A glutamate on a loop is the only acidic residue in this patch of a DUF4286 domain-containing protein from Capnocytophaga. On one side of it runs a helical surface mixing polar and nonpolar side chains, and on the other lie largely hydrophobic strands. The binder is a 124-residue nanobody (VHH), numbered sequentially along the chain rather than by an antibody scheme. All structures and binding effects here are computed, and experiments would be needed to confirm them.

Target sequence: MYVYNLTAVVEQSVLADWQEWFAAVYEPTLAAQEGLKVRVYKVLGAEEAQFAIHHEMSSTSDLQEFVKGQLQALVNQASKRFGEKVLFFGTTLHLNKEF

Starting nanobody sequence: QVQLQESGGGLVQPGGSLRLSCAASGRGFSFYAMGWFRQAPGKGREFVASISGGDGDTDYTDSVKGRFTISRDNAKNTMYLQMNNLKPEDTATYYCARGINFLPNSDEDYYKHWGQGTQVTVSS

Predicted complex (target, then binder):
């Protein structure tokens, strides 16, 4: 099990617009992707609105193709729209242990 | 305001080396991909190398692989291009650029901030 975590740090001044864009563009785009499960976590205790978005797939090659394709396109679209008011960071994870 | 300043260009003989620096102002340097582009007289600007924000993954155009090394020092807000085994074909104005986010890209349209350029001339 592989996860691409995308962290988004969203300035309060664009939070409502970000949430609207996410629901109108990000969610529908990824809902059509087969074999992809997405979970959106809000980070508690952060000064700015911060989200950890987990993109889960069973194959590392499929995840890499998704990240280089649709995910990068969505991140680039968001950066063009929101500028420096939304910061992104991504990390690839592999399920190592589960109890 | 983001300002980018290149340095380290000059005249060098074929086979020589140069190290370019790009000093960035502003906050959040480590969150942004950085890139080097070059433009020879009468030609379009072309991608040379990029380095991602965060983990520092690198990419190079084919003609410079194995000769050029991009790197960054996030504590100094500085990106570098080490250029070894220089060839006359490397003669160009070299520009540093900051991406719109952490993702590296070979397409110049994904870079919002640009330096003024530094001249590299490789000549016998």
């Amino acid at each position: 099990m592989y996860v691409y975590n995308l962290t988004a740090v969203v300035e309060q001044s664009v939070l409502a617009d970000w949430q609207e864009w996410f629901a109108a563009v990000y969610e529908p785009t990824l809902a059509a992707q087969e074999g992809l499960k997405v979970r959106v976590y809000k980070v508690l205790g952060a000064e700015e609105a911060q989200f950890a978005i987990h993109h889960e797939m069973s194959s590392t090659s499929d995840l890499q193709e998704f990240v280089k394709g649709q995910l990068q396109a969505l991140v680039n679209q968001a950066s063009k729209r929101f500028g420096e008011k939304v910061l992104f960071f991504g990390t690839t994870l592999h399920l190592n242990k589960e109890f | 305001q983001v300002q980018l300043q290149e340095s380290g260009g000059g005249l060098v003989q074929p086979g020589g080396s140069l190290r370019l620096s790009c000093a960035a102002s502003g906050r959040g340097f480590s969150f942004y991909a950085m890139g080097w582009f070059r433009q020879a007289p009468g030609k379009g600007r072309e991608f040379v190398a990029s380095i991602s924000g965060g983990d520092g993954d690198t990419d190079y155009t084919d003609s410079v692989k194995g000769r050029f090394t991009i790197s960054r020092d996030n504590a100094k807000n500085t990106m570098y291009l080490q250029m070894n085994n220089l060839k006359p074909e490397d003669t160009a104005t070299y520009y540093c650029a900051r991406g719109i986010n952490f993702l590296p890209n070979s397409d110049e349209d994904y870079y919002k901030h640009w330096g003024q350029g530094t001249q590299v001339t490789v000549s016998s």

The starting design, which is the current lead at the outset, engages the target through CDR3. Its R98 forms a salt bridge with that glutamate, E84, and its F102 lies against the target's strand residues L6, F88, F89 and G90. Binder residues I100, N101, L103 and Y110 line the target's helical surface from Q72 to K80.

N101D, in CDR3, gives a large predicted loss. In the current lead, the asparagine hydrogen-bonds to the target's N76 and S79 and rests against S79. The mutant has no reliably modelled binding position, so its contacts cannot be read. Aspartate keeps the shape but gives up a hydrogen-bond donor and adds a charge, which may be poorly tolerated beside these neutral partners. N101 stays.

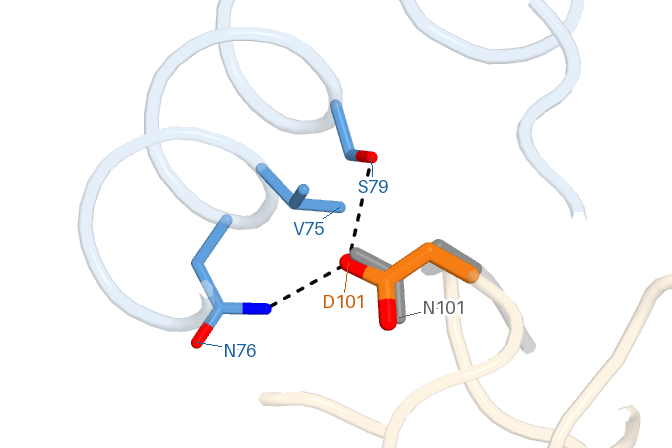
N101D beside the target's V75, N76 and S79, with the old side chain in gray, the new one in orange and target residues in blue. In every panel, a dashed line is a polar contact in that particular model; a bond that most other predictions lack is treated as absent in the text.

With F102T, also in CDR3, predicted affinity is far lower. The phenyl ring spans the target's L6, F88, F89 and G90, whereas the threonine mutant cannot be placed on the target with confidence. A short, partly polar side chain probably leaves much of this hydrophobic strand surface uncovered. The current lead keeps F102.

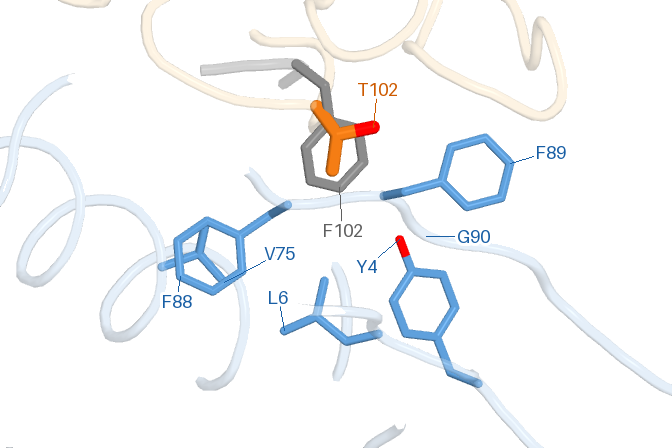
F102T with the target's Y4, L6, V75, F88, F89 and G90.

G28F, in CDR1, brings a predicted gain. Glycine has no side chain and makes no lasting contact, while the new ring reaches the target's L87. Covering this nonpolar strand residue plausibly adds a hydrophobic foothold outside CDR3. The mutant becomes the current lead.

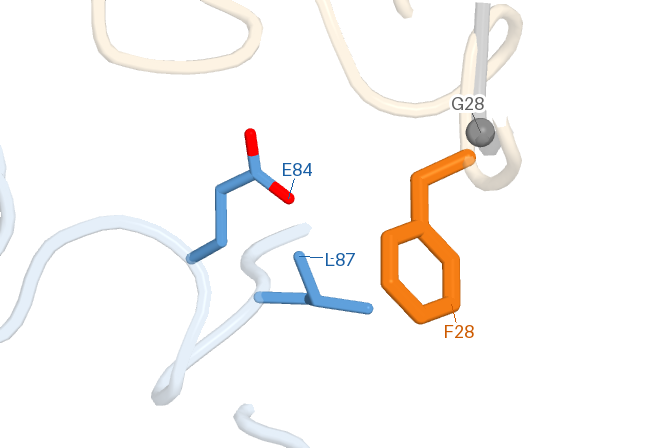
G28F near the target's E84 and L87.

Combining F28W in CDR1 with N101L, F102Y and Y110D in CDR3 sharply reduces predicted binding. In the current lead, F28 covers the target's L87, N101 hydrogen-bonds to N76 and S79, F102 sits on the strands, and Y110 leans on N76 and K80. The mutant finds no dependable binding position. Leucine cannot make the side-chain hydrogen bonds of asparagine, tyrosine brings a hydroxyl to a nonpolar surface, tryptophan adds bulk and aspartate removes a ring. Any of these could contribute, and none is kept.

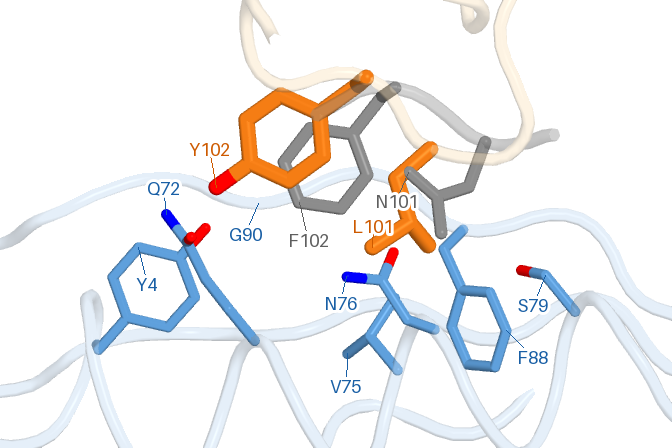
F102Y and N101L, with the mutant laid onto the earlier design's pose, among the target's Y4, Q72, V75, N76, S79, F88 and G90.

F28H in CDR1, together with R98V, I100T and N101S in CDR3, produces a large predicted loss. Here too the model cannot settle on a complex. Valine cannot replace R98 in its salt bridge to the target's E84. Histidine and threonine are more polar than the residues that cover L87 and S79/K80, and serine may be too short to bridge N76 and S79 as N101 does. The effects cannot be separated, and the current lead stands.

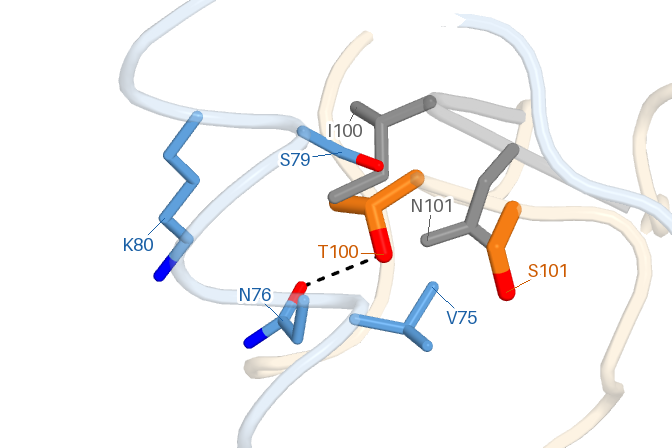
I100T and N101S alongside the target's V75, N76, S79 and K80.

F31L, in CDR1, leaves predicted binding essentially unchanged. The phenylalanine rests on the target's L87, while leucine only grazes L87, F88 and F89. This suggests that the ring contributes little that another hydrophobic side chain cannot supply. F31 is retained.

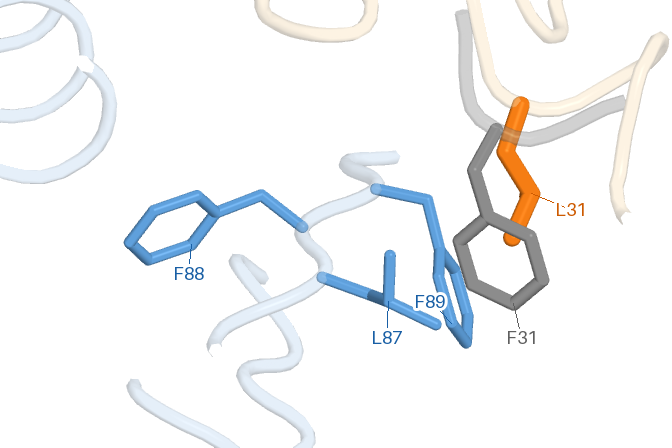
F31L next to the target's L87, F88 and F89.

For Y32R in CDR1, G53Y in CDR2, and L103F and Y110W in CDR3, predicted affinity is much lower. R32 trades the tyrosine's contact with the target's L87 for a salt bridge to E84, and Y53 reaches F89 where glycine had no stable partner. F103 adds V67 to the leucine's Q72 and V75, and W110 keeps the contacts with N76 and K80. Meanwhile the binder's F28 comes away from L87. Uncovering L87 may be part of the cost, but the new contacts look favorable and do not explain so large a drop. The combination is set aside.

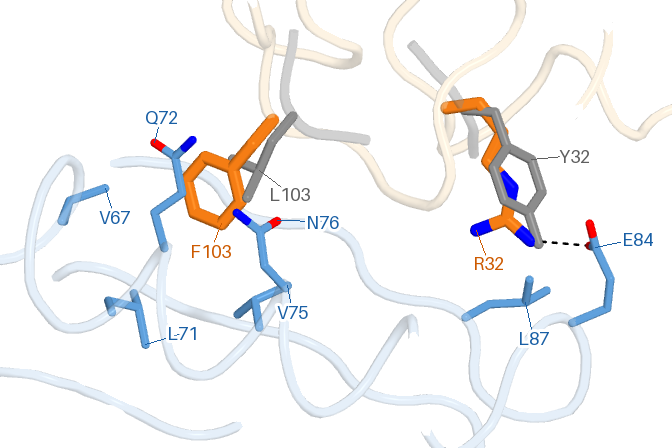
L103F and Y32R with the target's V67, L71, Q72, V75, N76, E84 and L87.

L103F alone improves predicted binding. Like leucine, the ring lies against the target's Q72 and V75, and it also extends to V67, probably covering more of the nonpolar helical surface. The preceding loss therefore seems to come from the other mutations or from their combination. F103 joins F28 in the current lead.

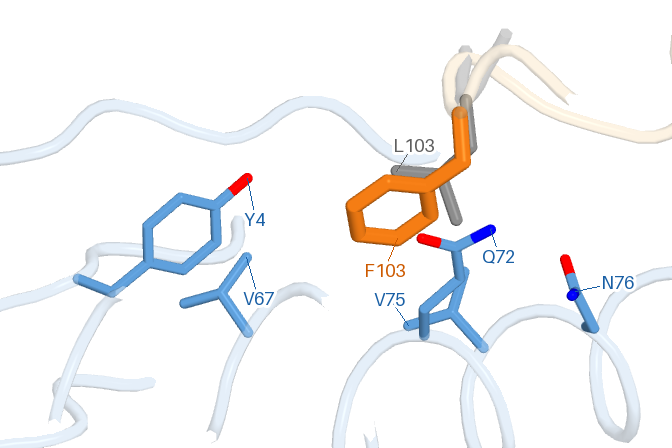
L103F among the target's Y4, V67, Q72, V75 and N76.

Under D55F, in CDR2, predicted affinity stays about level. The aspartate has no persistent partner, and the phenylalanine meets the target's strand residues F89 and T91. The contacts do not show why this extra coverage brings no benefit. The current lead keeps D55.

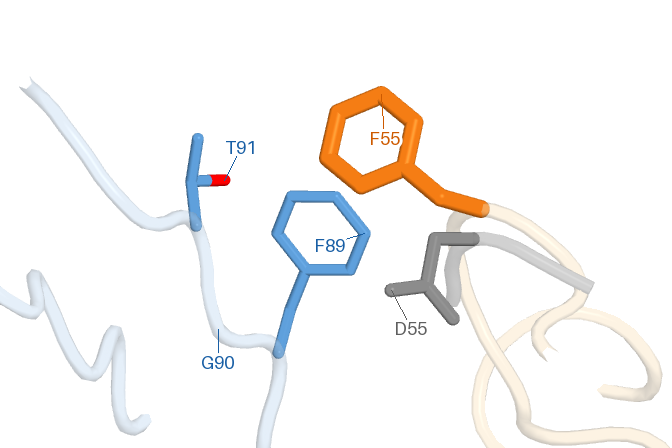
D55F by the target's F89, G90 and T91.

F103D results in a large predicted loss. Aspartate stays against the target's Q72 and forms a hydrogen bond with it, but the ring's contacts with V67 and V75 disappear. The polar bond apparently cannot repay the cost of uncovering the valines and placing a charge near them. F103 remains.

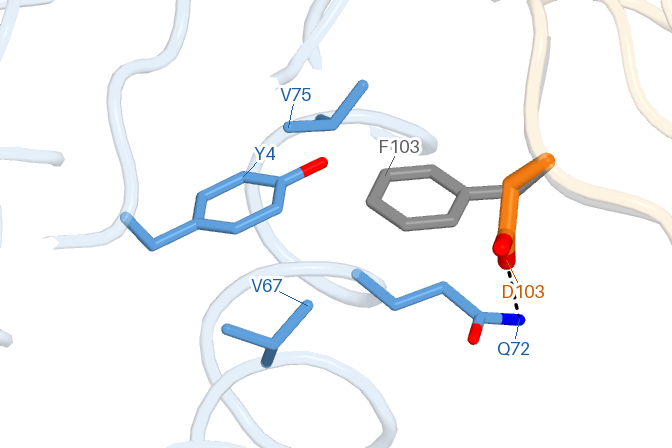
F103D with the target's Y4, V67, Q72 and V75.

When F28I in CDR1 is joined by F102W, F103D and P104F in CDR3, predicted binding is greatly reduced, and no trustworthy complex emerges. The mutations replace the rings that cover the target's L87, the strand surface around F88, and V67/V75, along with a proline that only brushes Q72. F103D is costly by itself and could account for the result, so little can be concluded about the others. None carries forward.

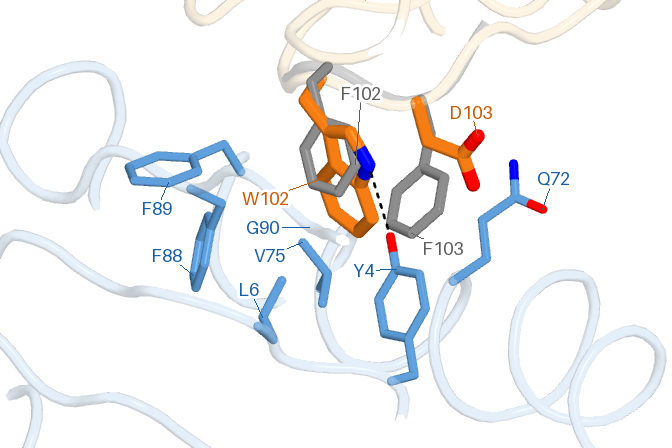
F102W and F103D with the target's Y4, L6, Q72, V75, F88, F89 and G90.

I100L, in CDR3, makes no clear difference to predicted affinity. Isoleucine lies along the target's N76, S79 and K80, with a backbone hydrogen bond to S79. Leucine keeps only N76 and K80, and the binder's Y110 also slips off K80. The position appears to accept either aliphatic shape despite these shifts. The current lead retains I100.

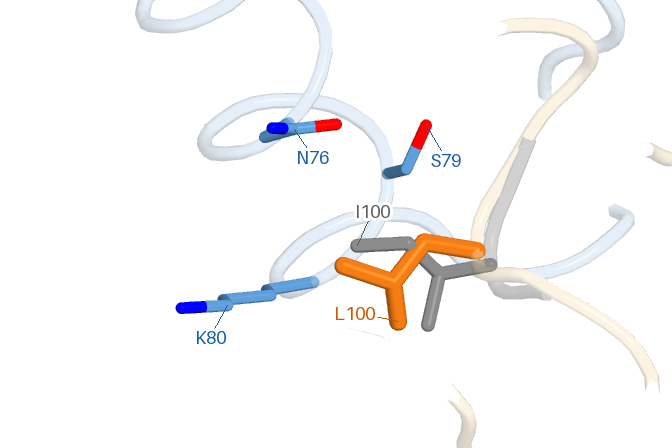
I100L against the target's N76, S79 and K80.

With F103V comes a steep predicted loss. Valine touches the target's Q72, V75 and N76 but falls short of V67. Neighboring contacts also rearrange: the binder's F102 gains V75 and Y110 hydrogen-bonds to K80, while Y32 leaves L87 and I100 leaves N76 and K80. Hydrophobicity alone seems insufficient at 103. Since leucine also misses V67 and is tolerated, the short, beta-branched valine may additionally change how the loop sits. F103 is kept.

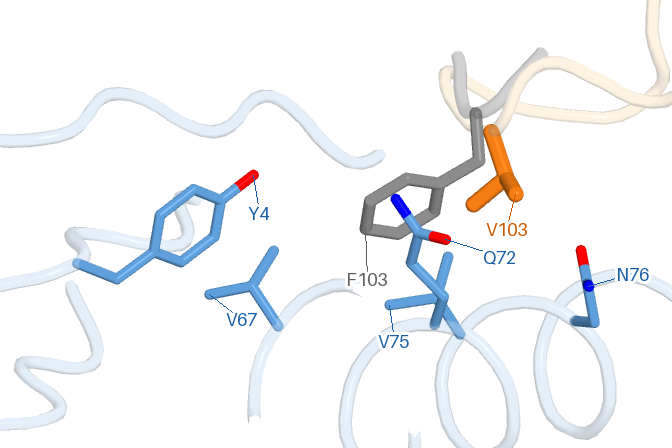
F103V among the target's Y4, V67, Q72, V75 and N76.

D55F in CDR2, combined with P104G, N105Q and D109E in CDR3, raises predicted affinity. N105 only skims the target's Q72 and N76, whereas the longer Q105 hydrogen-bonds to both and rests against Q72. Likewise, D109 has no regular partner, but E109 forms a salt bridge with K80. G104 gives up the proline's faint contact with Q72 and may let the loop adjust. F55 meets T91, and the binder's F28 now also touches E84. Because D55F alone is neutral, the CDR3 changes probably matter, though no mutant isolates them. All four enter the current lead.

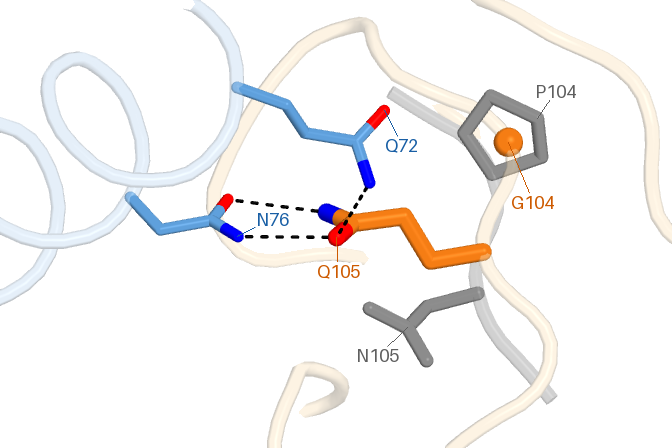
N105Q and P104G near the target's Q72 and N76.

The set F28T in CDR1, F55D in CDR2, and I100L and Y110D in CDR3 yields a predicted loss. T28 keeps just a light touch on the target's L87, where the ring covers both L87 and E84. D55 lets go of T91, and L100 of S79. D110 replaces the tyrosine's contacts with N76 and K80 by a salt bridge to K80, but E109 loses its own, so the bridge merely changes hands. Q105 also stops resting against Q72. The swaps at 55 and 100 are each neutral in an earlier background, which points tentatively to the rings lost at 28 and 110. The current lead is unchanged.

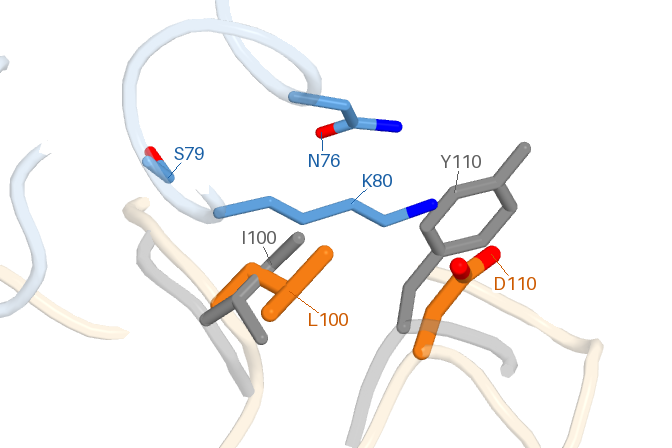
I100L and Y110D beside the target's N76, S79 and K80.

After Y32D, in CDR1, predicted binding is reduced. The tyrosine lies against the target's E84 and L87, while aspartate holds no contact. The binder's R98 also loses its salt bridge to E84, which pairs with the binder's K112 instead. Removing the ring and placing a negative charge near E84 plausibly unsettles this corner. Y32 stays.

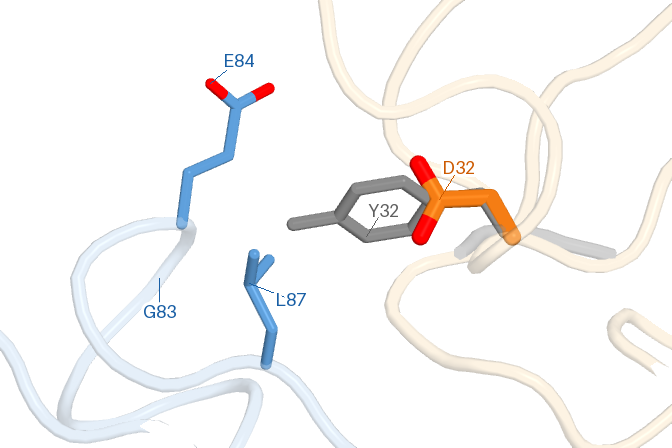
Y32D near the target's G83, E84 and L87.

The best design overall carries G28F, D55F, L103F, P104G, N105Q and D109E. Its predicted binding is much improved over the start, and its interface is modelled with confidence.

Final nanobody sequence: QVQLQESGGGLVQPGGSLRLSCAASGRFFSFYAMGWFRQAPGKGREFVASISGGFGDTDYTDSVKGRFTISRDNAKNTMYLQMNNLKPEDTATYYCARGINFFGQSDEEYYKHWGQGTQVTVSS

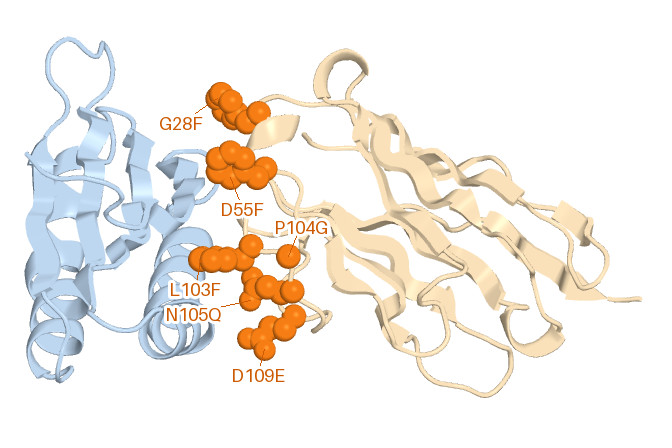
The whole final complex, with the target in pale blue, the binder in pale orange and side chains that differ from the start as orange spheres.

For this target, the predictions favor a CDR3 core with phenylalanine at 102 over the strands, phenylalanine at 103 reaching V67 and V75, and asparagine at 101 bonding to N76 and S79. Around the target's L87 and E84 they favor aromatic residues at binder positions 28 and 32, with R98 supplying the salt bridge. Along the helix, the best design uses I100 and Y110 to cover N76 and K80, and Q105 and E109 as polar side chains long enough to reach Q72, N76 and K80, although the last two are supported only as part of a group. Binder positions 31, 55 and 100 tolerate the single swaps tried. The predictions argue against aspartate at 32, 101 or 103, against short side chains at 102 or 103, and against giving up hydrophobic coverage for an isolated hydrogen bond or salt bridge.